The target is an SgcJ/EcaC family oxidoreductase from bacteria.

Target sequence: MDLDSSIESIVSTIENGWNEKKGEKYAEAFTEDAEFISITGKYLSGKNEITEWHNDIFEGVYSNTMLKVTVERTRQITDEIASVDSHFEFLQKGGTYFAPGWVLSHAVLKNTNEGWKILQLNNTVPYEPSR

Starting minibinder sequence: GEEVEEIRVRVYNKEGEVEEVVLEVENKDNVSDSEVFKVYYAAERLGVDASPKELWKDIKAAVEAFAKAPKSKKTATVDTKTGLELEFER

Predicted structure:
Amino acid sequence: MDLDSSIESIVSTIENGWNEKKGEKYAEAFTEDAEFISITGKYLSGKNEITEWHNDIFEGVYSNTMLKVTVERTRQITDEIASVDSHFEFLQKGGTYFAPGWVLSHAVLKNTNEGWKILQLNNTVPYEPSR
Amino acid sequence: GEEVEEIRVRVYNKEGEVEEVVLEVENKDNVSDSEVFKVYYAAERLGVDASPKELWKDIKAAVEAFAKAPKSKKTATVDTKTGLELEFER
């Protein structure tokens, strides 16, 4: 599967998983050994931890949110490794932002027999120093 | 009627490390989840070892309770099951 088609599938999977509040659907975009770093600095290792953590936030802090993903940049690094930078927007009912509004998501993708999957995902909240 | 008020929250972990946030409460009977998130984010930065679900539940309950309290209650301290101490001040 080519990179662009895989990226479209990954975006759809993570949006649908989030919007359905199903951590296992969200995590289908990831490899079995994927690593995830949250905006609060939590390390998640492997698809099971990614699934469980997302189910927890879907039952709490993010239970009433929608996710919108916009791909900004893609870069194929090798035949087996690529990166994707995206804006993840966290929206509440009515279309307003839920905190932190949006994050810059940097994903490293691995080319697998099932197409490209997320091997590593780091989310960054852009820092805005107070005045 | 409802008033806009600022509520200061000091968030302590078990080690005594502290983060401070200010909530803007427009409706004491319905504190927005975006304001509650400020306390949640502070707690996560402090490294509290609790599930996101239980942490959120404890924090939201504490924030809502203080916001609904009479204006004469100027301060409160809540120790959560999830290992936080929350000090409220209006």

All structures and binding outcomes here are computed, not measured.

Problem: Is the Y40W mutant a weaker or stronger partner for the target than the starting binder?

Solution: Stronger, the prediction says. In helix 1 of the binder, Y40 rests against target V61. Tryptophan keeps that contact and also reaches target T40, so its larger ring system probably helps by covering more surface across the two loops that hold these residues. Y40W is carried forward, and this mutant becomes the incumbent, the best design so far.

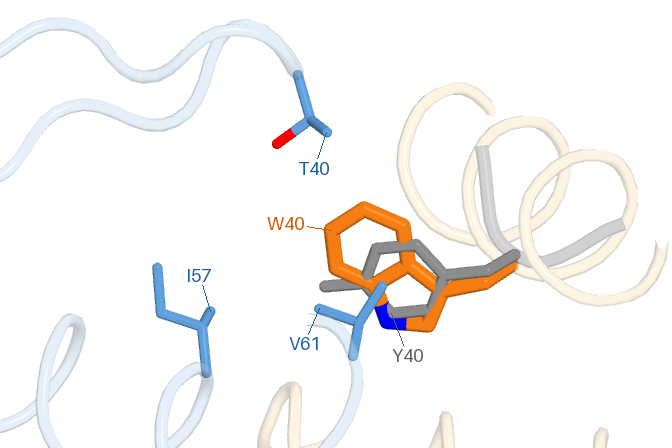
Y40W is shown with the old side chain in gray, the new one in orange, and target T40, I57 and V61 in blue. The close-ups each come from a single predicted structure, whose polar contacts are dashed; the description keeps to bonds found in a majority of the models.

Problem: Will L84V let the binder engage the target more strongly than the incumbent does?

Solution: No, it is predicted to bind about as strongly. Position 84 lies in strand 4 of the binder, where neither leucine nor the smaller valine makes lasting contact with the target. The incumbent keeps L84.

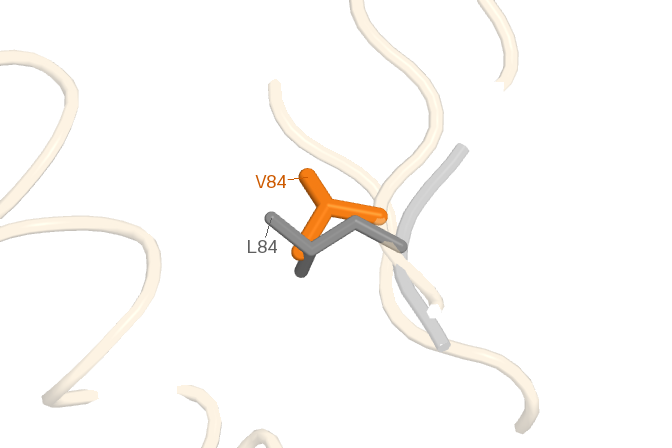
L84V is shown with no target residue near enough to draw.

Problem: Does Y41W give the binder better affinity than the incumbent has?

Solution: No, the computed affinity is about equal. Binder Y41, in helix 1, forms a hydrogen bond to the backbone of target I39 and leans on target T40. Tryptophan gives up the bond but lies against target I39, T40 and V125. The broader contact may offset the lost bond, and the change is not kept.

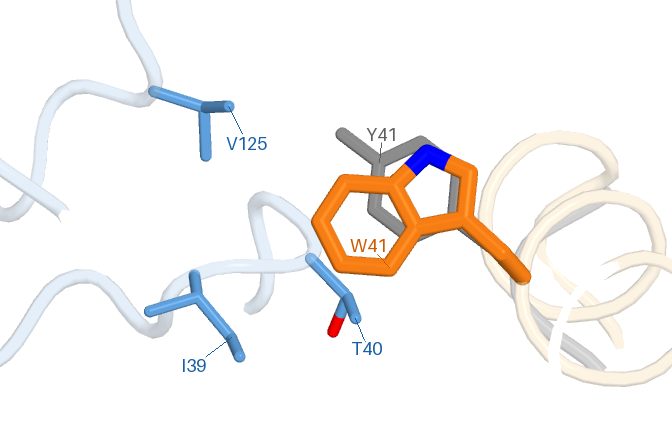
Y41W is shown beside target I39, T40 and V125.

Problem: Does the W40E mutant lose or gain affinity relative to the incumbent?

Solution: It loses a great deal of predicted affinity. Where tryptophan spans target T40 and V61, glutamate only grazes V61. Binder Y41 also loses its bond to target I39, and binder K53 leaves target D56, although binder S34 gains a hydrogen bond to the backbone of target A99. A smaller, charged side chain seems a poor cover for this largely nonpolar patch. W40 stays.

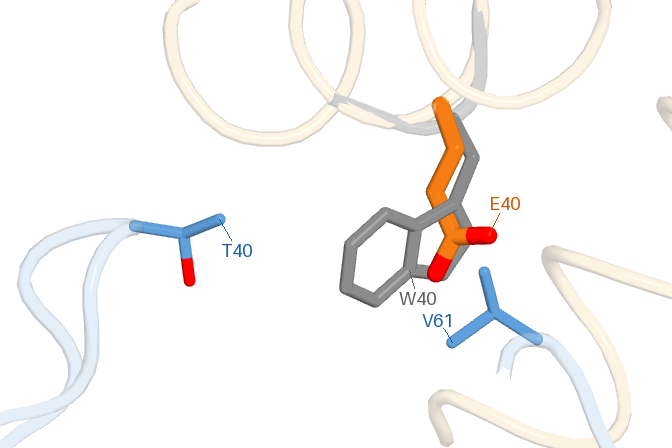
W40E is shown with target T40 and V61.

Problem: Say we engineer S51Y into the binder. Gain, loss, or no real change in binding?

Solution: A large predicted loss. S51, in the binder loop just before helix 2, only brushes target D56. Tyrosine makes fuller contact with D56, but binder P52 loses target W53 and I57, and binder K53 loses D56. The bulky ring may prop the start of helix 2 away from the target, costing more than it adds. S51 stays.

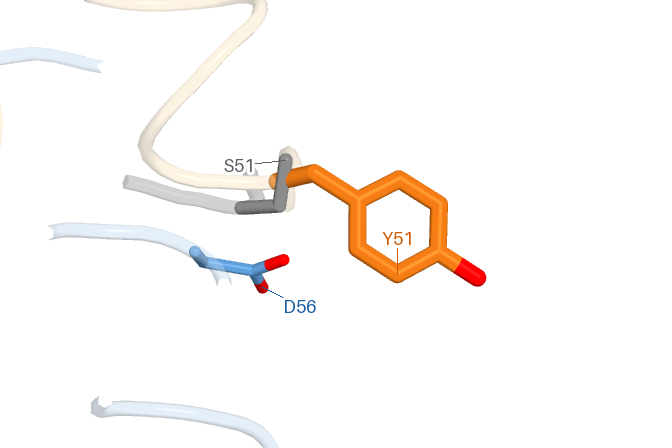
S51Y is shown next to target D56.

Problem: True or false: Y41L makes the incumbent a weaker binder of the target.

Solution: True, it is predicted to become weaker. Leucine cannot make tyrosine's hydrogen bond to the backbone of target I39, and it hardly reaches target T40. Tryptophan lacks that bond too and does no harm, so the likelier cost is the missing aromatic surface against this loop. Y41 stays.

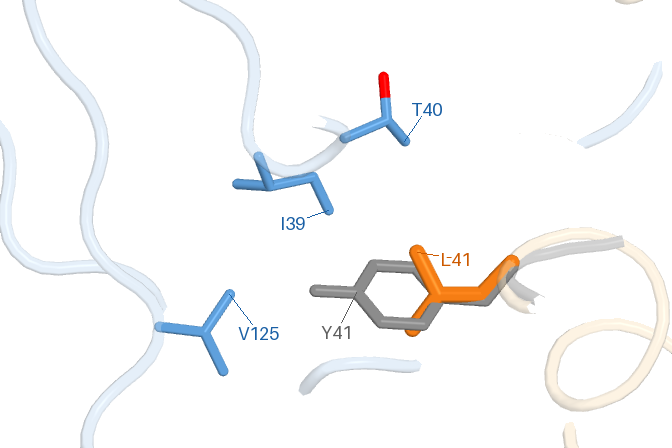
Y41L is shown with target I39, T40 and V125.

Problem: Is the P52M mutant a weaker or stronger partner for the target than the incumbent?

Solution: Weaker, as modelled. At the start of binder helix 2, P52 sits against W53, D56 and I57 of a target helix. Methionine keeps D56 and I57 but loses W53. Next door, binder K53 loses its contact with target D56 and its salt bridge to target E59. A flexible, nonpolar side chain may fit this partly polar site poorly, though the mutant does not show which loss matters. It is not kept.

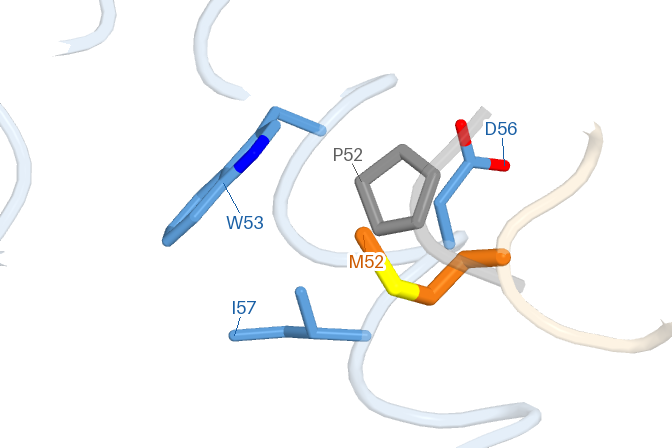
P52M is shown against target W53, D56 and I57.

Problem: Will W56F let the binder engage the target more strongly?

Solution: No, it is expected to bind less strongly than the incumbent. Binder W56, in helix 2, lies over target loop residues G60 and V61, and phenylalanine touches the same residues. The contacts do not explain the loss. W56 stays.

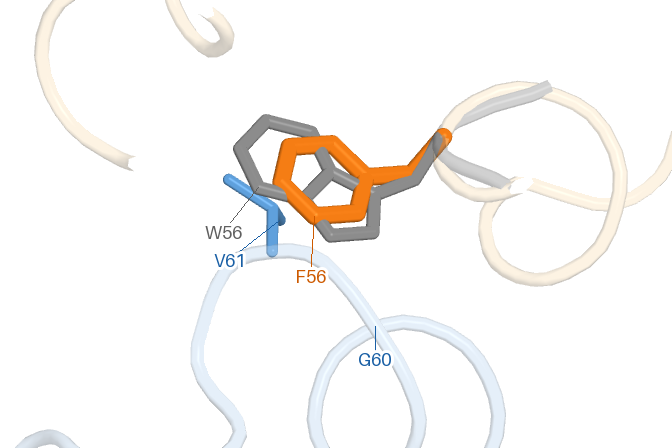
W56F is shown with target G60 and V61.

Problem: Does F37M give the binder better affinity than the incumbent has?

Solution: No, the predicted affinity is far poorer. Binder F37, in helix 1, nestles among target V61, F98 and A99. Methionine reaches all of these and target Y62 as well. Binder S34 gains a backbone bond to target A99, while binder Y41 loses its bond to target I39 and binder K53 leaves target D56. Touching more residues need not mean a better fit, and the flat, rigid ring probably suits this hydrophobic site better than a flexible chain does. F37 stays.

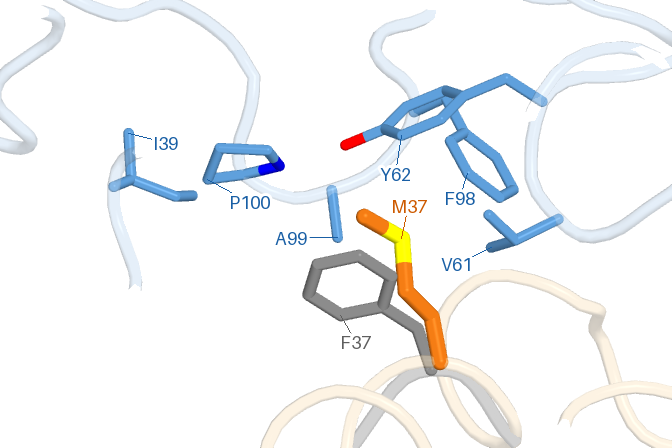
F37M is shown among target I39, V61, Y62, F98, A99 and P100.

Problem: Could you tell me whether the Y41F mutant loses or gains affinity relative to the incumbent?

Solution: Neither gain nor loss is predicted. Removing the hydroxyl removes the hydrogen bond to the backbone of target I39, but the ring still meets target I39 and T40. Together with the tryptophan and leucine results, this suggests that an aromatic ring matters more here than the bond. The incumbent keeps Y41.

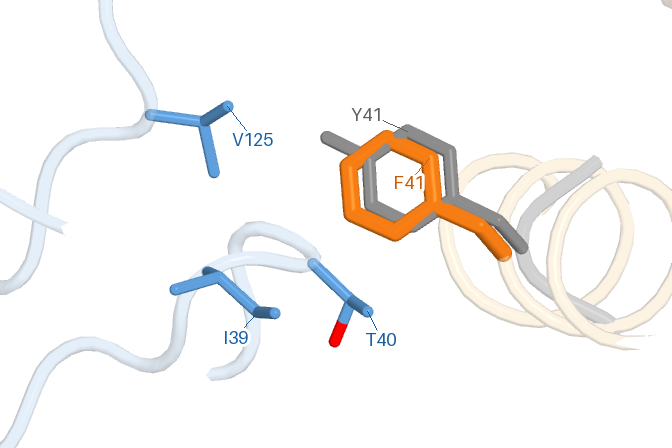
Y41F is shown near target I39, T40 and V125.

Problem: Say we build E44R into the binder. Gain, loss, or no real change in binding?

Solution: A large loss, as computed. Binder E44, in helix 1, touches target T40 and forms a hydrogen bond to it. Arginine touches target T40 and W53, but drops the bond and brings a positive charge close to target K42. Repulsion and the missing bond probably outweigh the gains, which include a bond from binder S34 to the backbone of target A99 and contact between binder F37 and target P100. E44 stays.

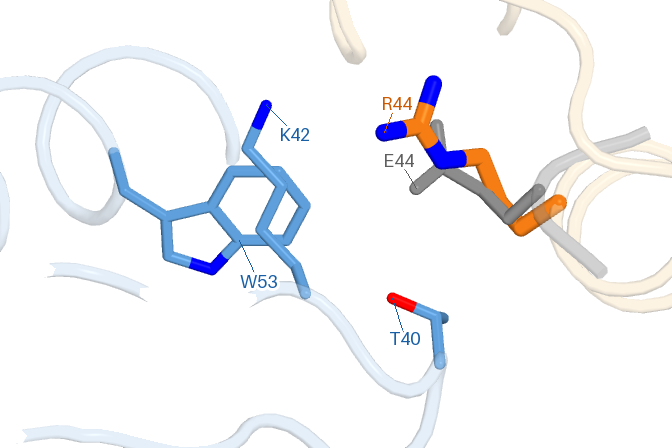
E44R is shown with target T40, K42 and W53.

Problem: True or false: F37D makes the incumbent a weaker binder of the target.

Solution: True, it is predicted to be far weaker. The mutant cannot be placed reliably on the target, so its contacts are unknown. A plausible reason is that a short, charged aspartate cannot stand in for a ring surrounded by nonpolar target V61, F98 and A99. F37 stays.

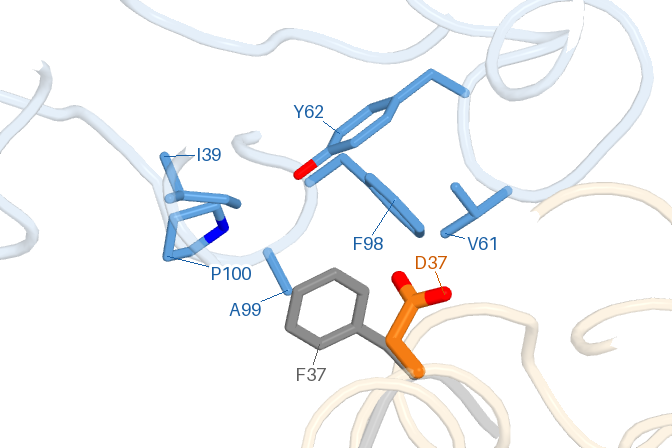
F37D is laid onto the earlier design's pose, near target V61, Y62, F98 and A99.

Problem: Is the W56E mutant a weaker or stronger partner for the target than the incumbent?

Solution: Much weaker, according to the prediction. Glutamate still reaches target G60 and V61, but neither offers a positive charge to balance it. Binder P52 also loses target W53 and binder K53 loses target D56, while binder F37 picks up target P100. The cost of holding a charge against this nonpolar loop is a likely cause. W56 stays.

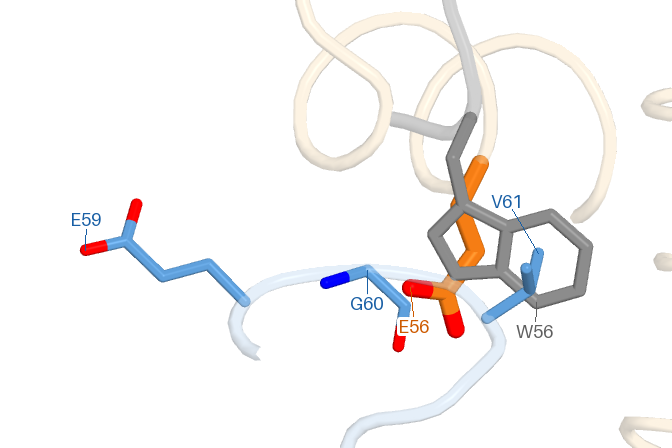
W56E is shown beside target E59, G60 and V61.

Problem: Will W56I let the binder engage the target more strongly?

Solution: No, its modelled binding is about the same as the incumbent's. Isoleucine keeps the contacts with target G60 and V61, and the surroundings shift. Binder D33 and V36 now meet target V61 and binder W40 meets target W53, while binder F37 leaves V61 and binder Y41 loses its bond to target I39. These exchanges may cancel out. Since phenylalanine fares worse, neither size nor aromaticity alone explains this position. The change is not kept.

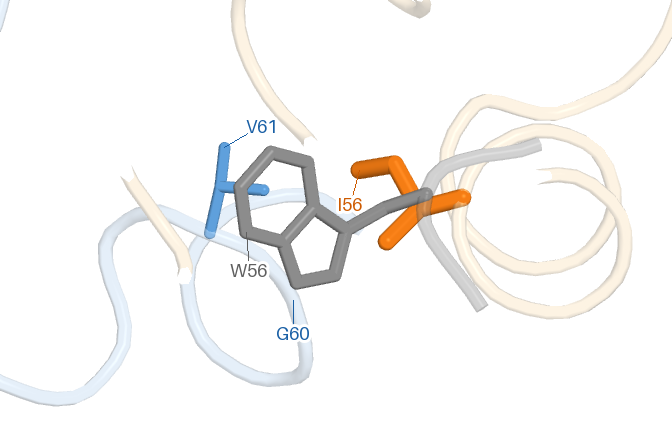
W56I is shown with target G60 and V61.

Problem: Does F37T give the binder better affinity than the incumbent has?

Solution: No, the computed affinity is poorer. Threonine retains target V61 and F98 but no longer reaches A99. Binder S34 and Y41 form hydrogen bonds to the backbone of target A99, and Y41 also bonds to target Y62 while releasing target I39. The new polar links may soften the loss of the ring without making up for it. F37 stays.

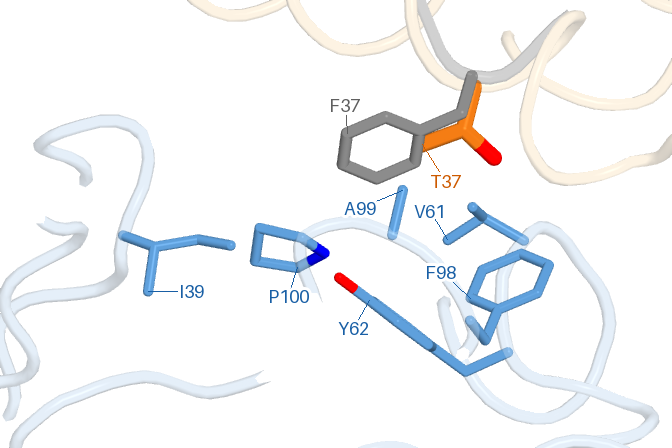
F37T is shown among target I39, V61, Y62, F98, A99 and P100.

Problem: Relative to the incumbent, does the F37L mutant lose or gain affinity?

Solution: It loses heavily in predicted affinity. No dependable bound arrangement emerges, so there are no new contacts to explain the result. Leucine is hydrophobic, as is methionine, and the poor showing of both suggests that the site around target V61, F98 and A99 depends on shape as well as nonpolar character. F37 stays.

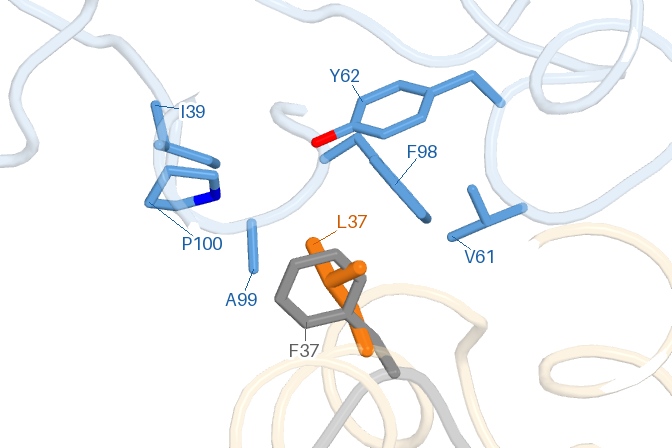
F37L is overlaid on the earlier design's pose, near target V61, Y62, F98 and A99.

Problem: Say we introduce P52Q into the binder. Gain, loss, or no real change in binding?

Solution: A large predicted gain. Glutamine meets target W53, D56 and I57, just as proline does. Binder S34 gains a hydrogen bond to the backbone of target A99, while binder K53 loses its contact with target D56 and its salt bridge to target E59. Each of these side effects also appears in mutants that fare worse, so the contacts do not account for the size of the gain. Unlike methionine, glutamine keeps target W53, and its polar amide may be more at ease beside D56. P52Q is carried forward with Y40W in the new incumbent.

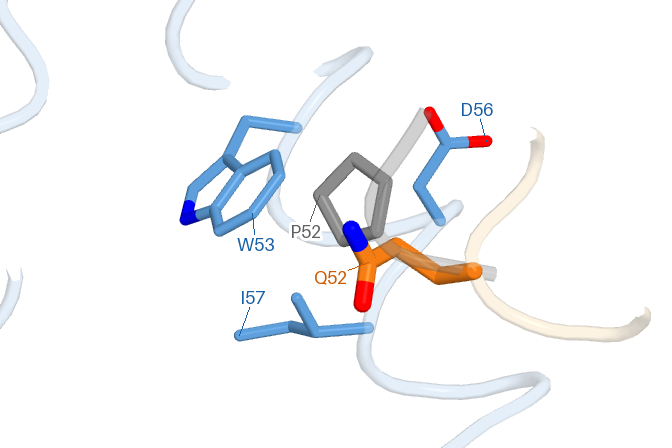
P52Q is shown against target W53, D56 and I57.

Problem: True or false: W40V makes this incumbent a weaker binder of the target.

Solution: True, it is computed to be far weaker. Its position on the target is too uncertain for contacts to be read. Valine is nonpolar but probably too short to span target T40 and V61 as tryptophan does, which agrees with tryptophan's advantage over tyrosine and glutamate. W40 stays.

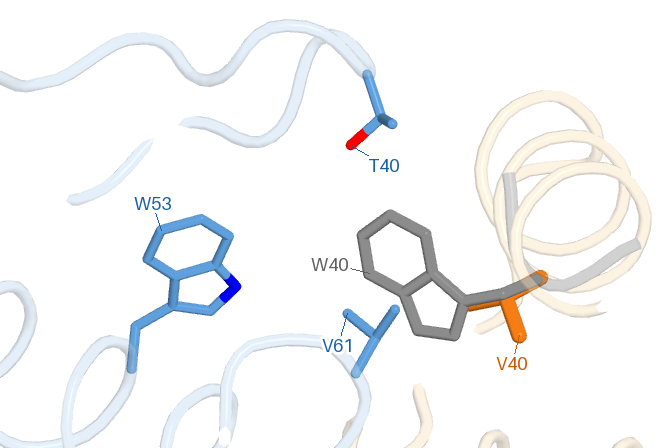
W40V is shown with target T40, W53 and V61.

The best design overall carries Y40W and P52Q. It is predicted to bind far better than the starting design, and its interface is modelled with confidence.

Final sequence: GEEVEEIRVRVYNKEGEVEEVVLEVENKDNVSDSEVFKVWYAAERLGVDASQKELWKDIKAAVEAFAKAPKSKKTATVDTKTGLELEFER

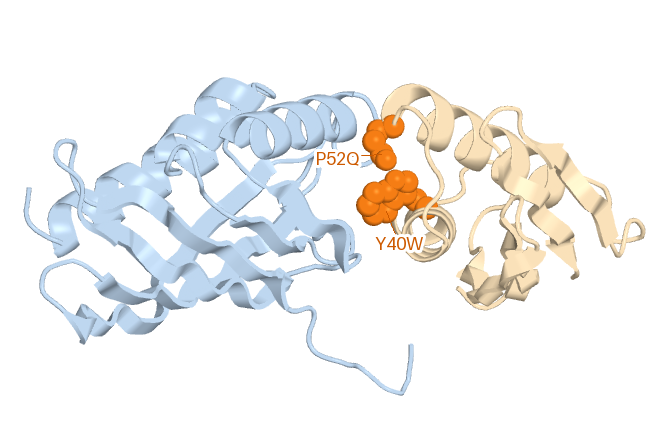
The whole final complex is shown with the target in pale blue, the binder in pale orange, and the side chains changed by Y40W and P52Q as orange spheres.

Against this target, the predictions favor a binder whose helix 1 lays aromatic side chains on the target's loops. Binder position 37 does best with phenylalanine against target V61, F98 and A99, and position 40 with tryptophan across target T40 and V61. Position 41 accepts tyrosine, phenylalanine or tryptophan beside target I39 and T40. At position 44 the predictions favor glutamate, which forms a salt bridge to target K42 in the final model. Binder D33 and S34 add contacts with target F98 and A99, though neither position is tested directly.

In binder helix 2, the predictions favor glutamine at position 52, against target W53, D56 and I57, and tryptophan or isoleucine at position 56, over target G60 and V61. The salt bridge from binder K53 to target E59 appears dispensable.

The predictions disfavor acidic side chains at binder positions 37, 40 and 56, arginine at 44 near target K42, and a bulky tyrosine at 51. They also warn against treating hydrophobic residues as interchangeable: methionine or leucine at 37, valine at 40, leucine at 41 and phenylalanine at 56 all lower the expected affinity.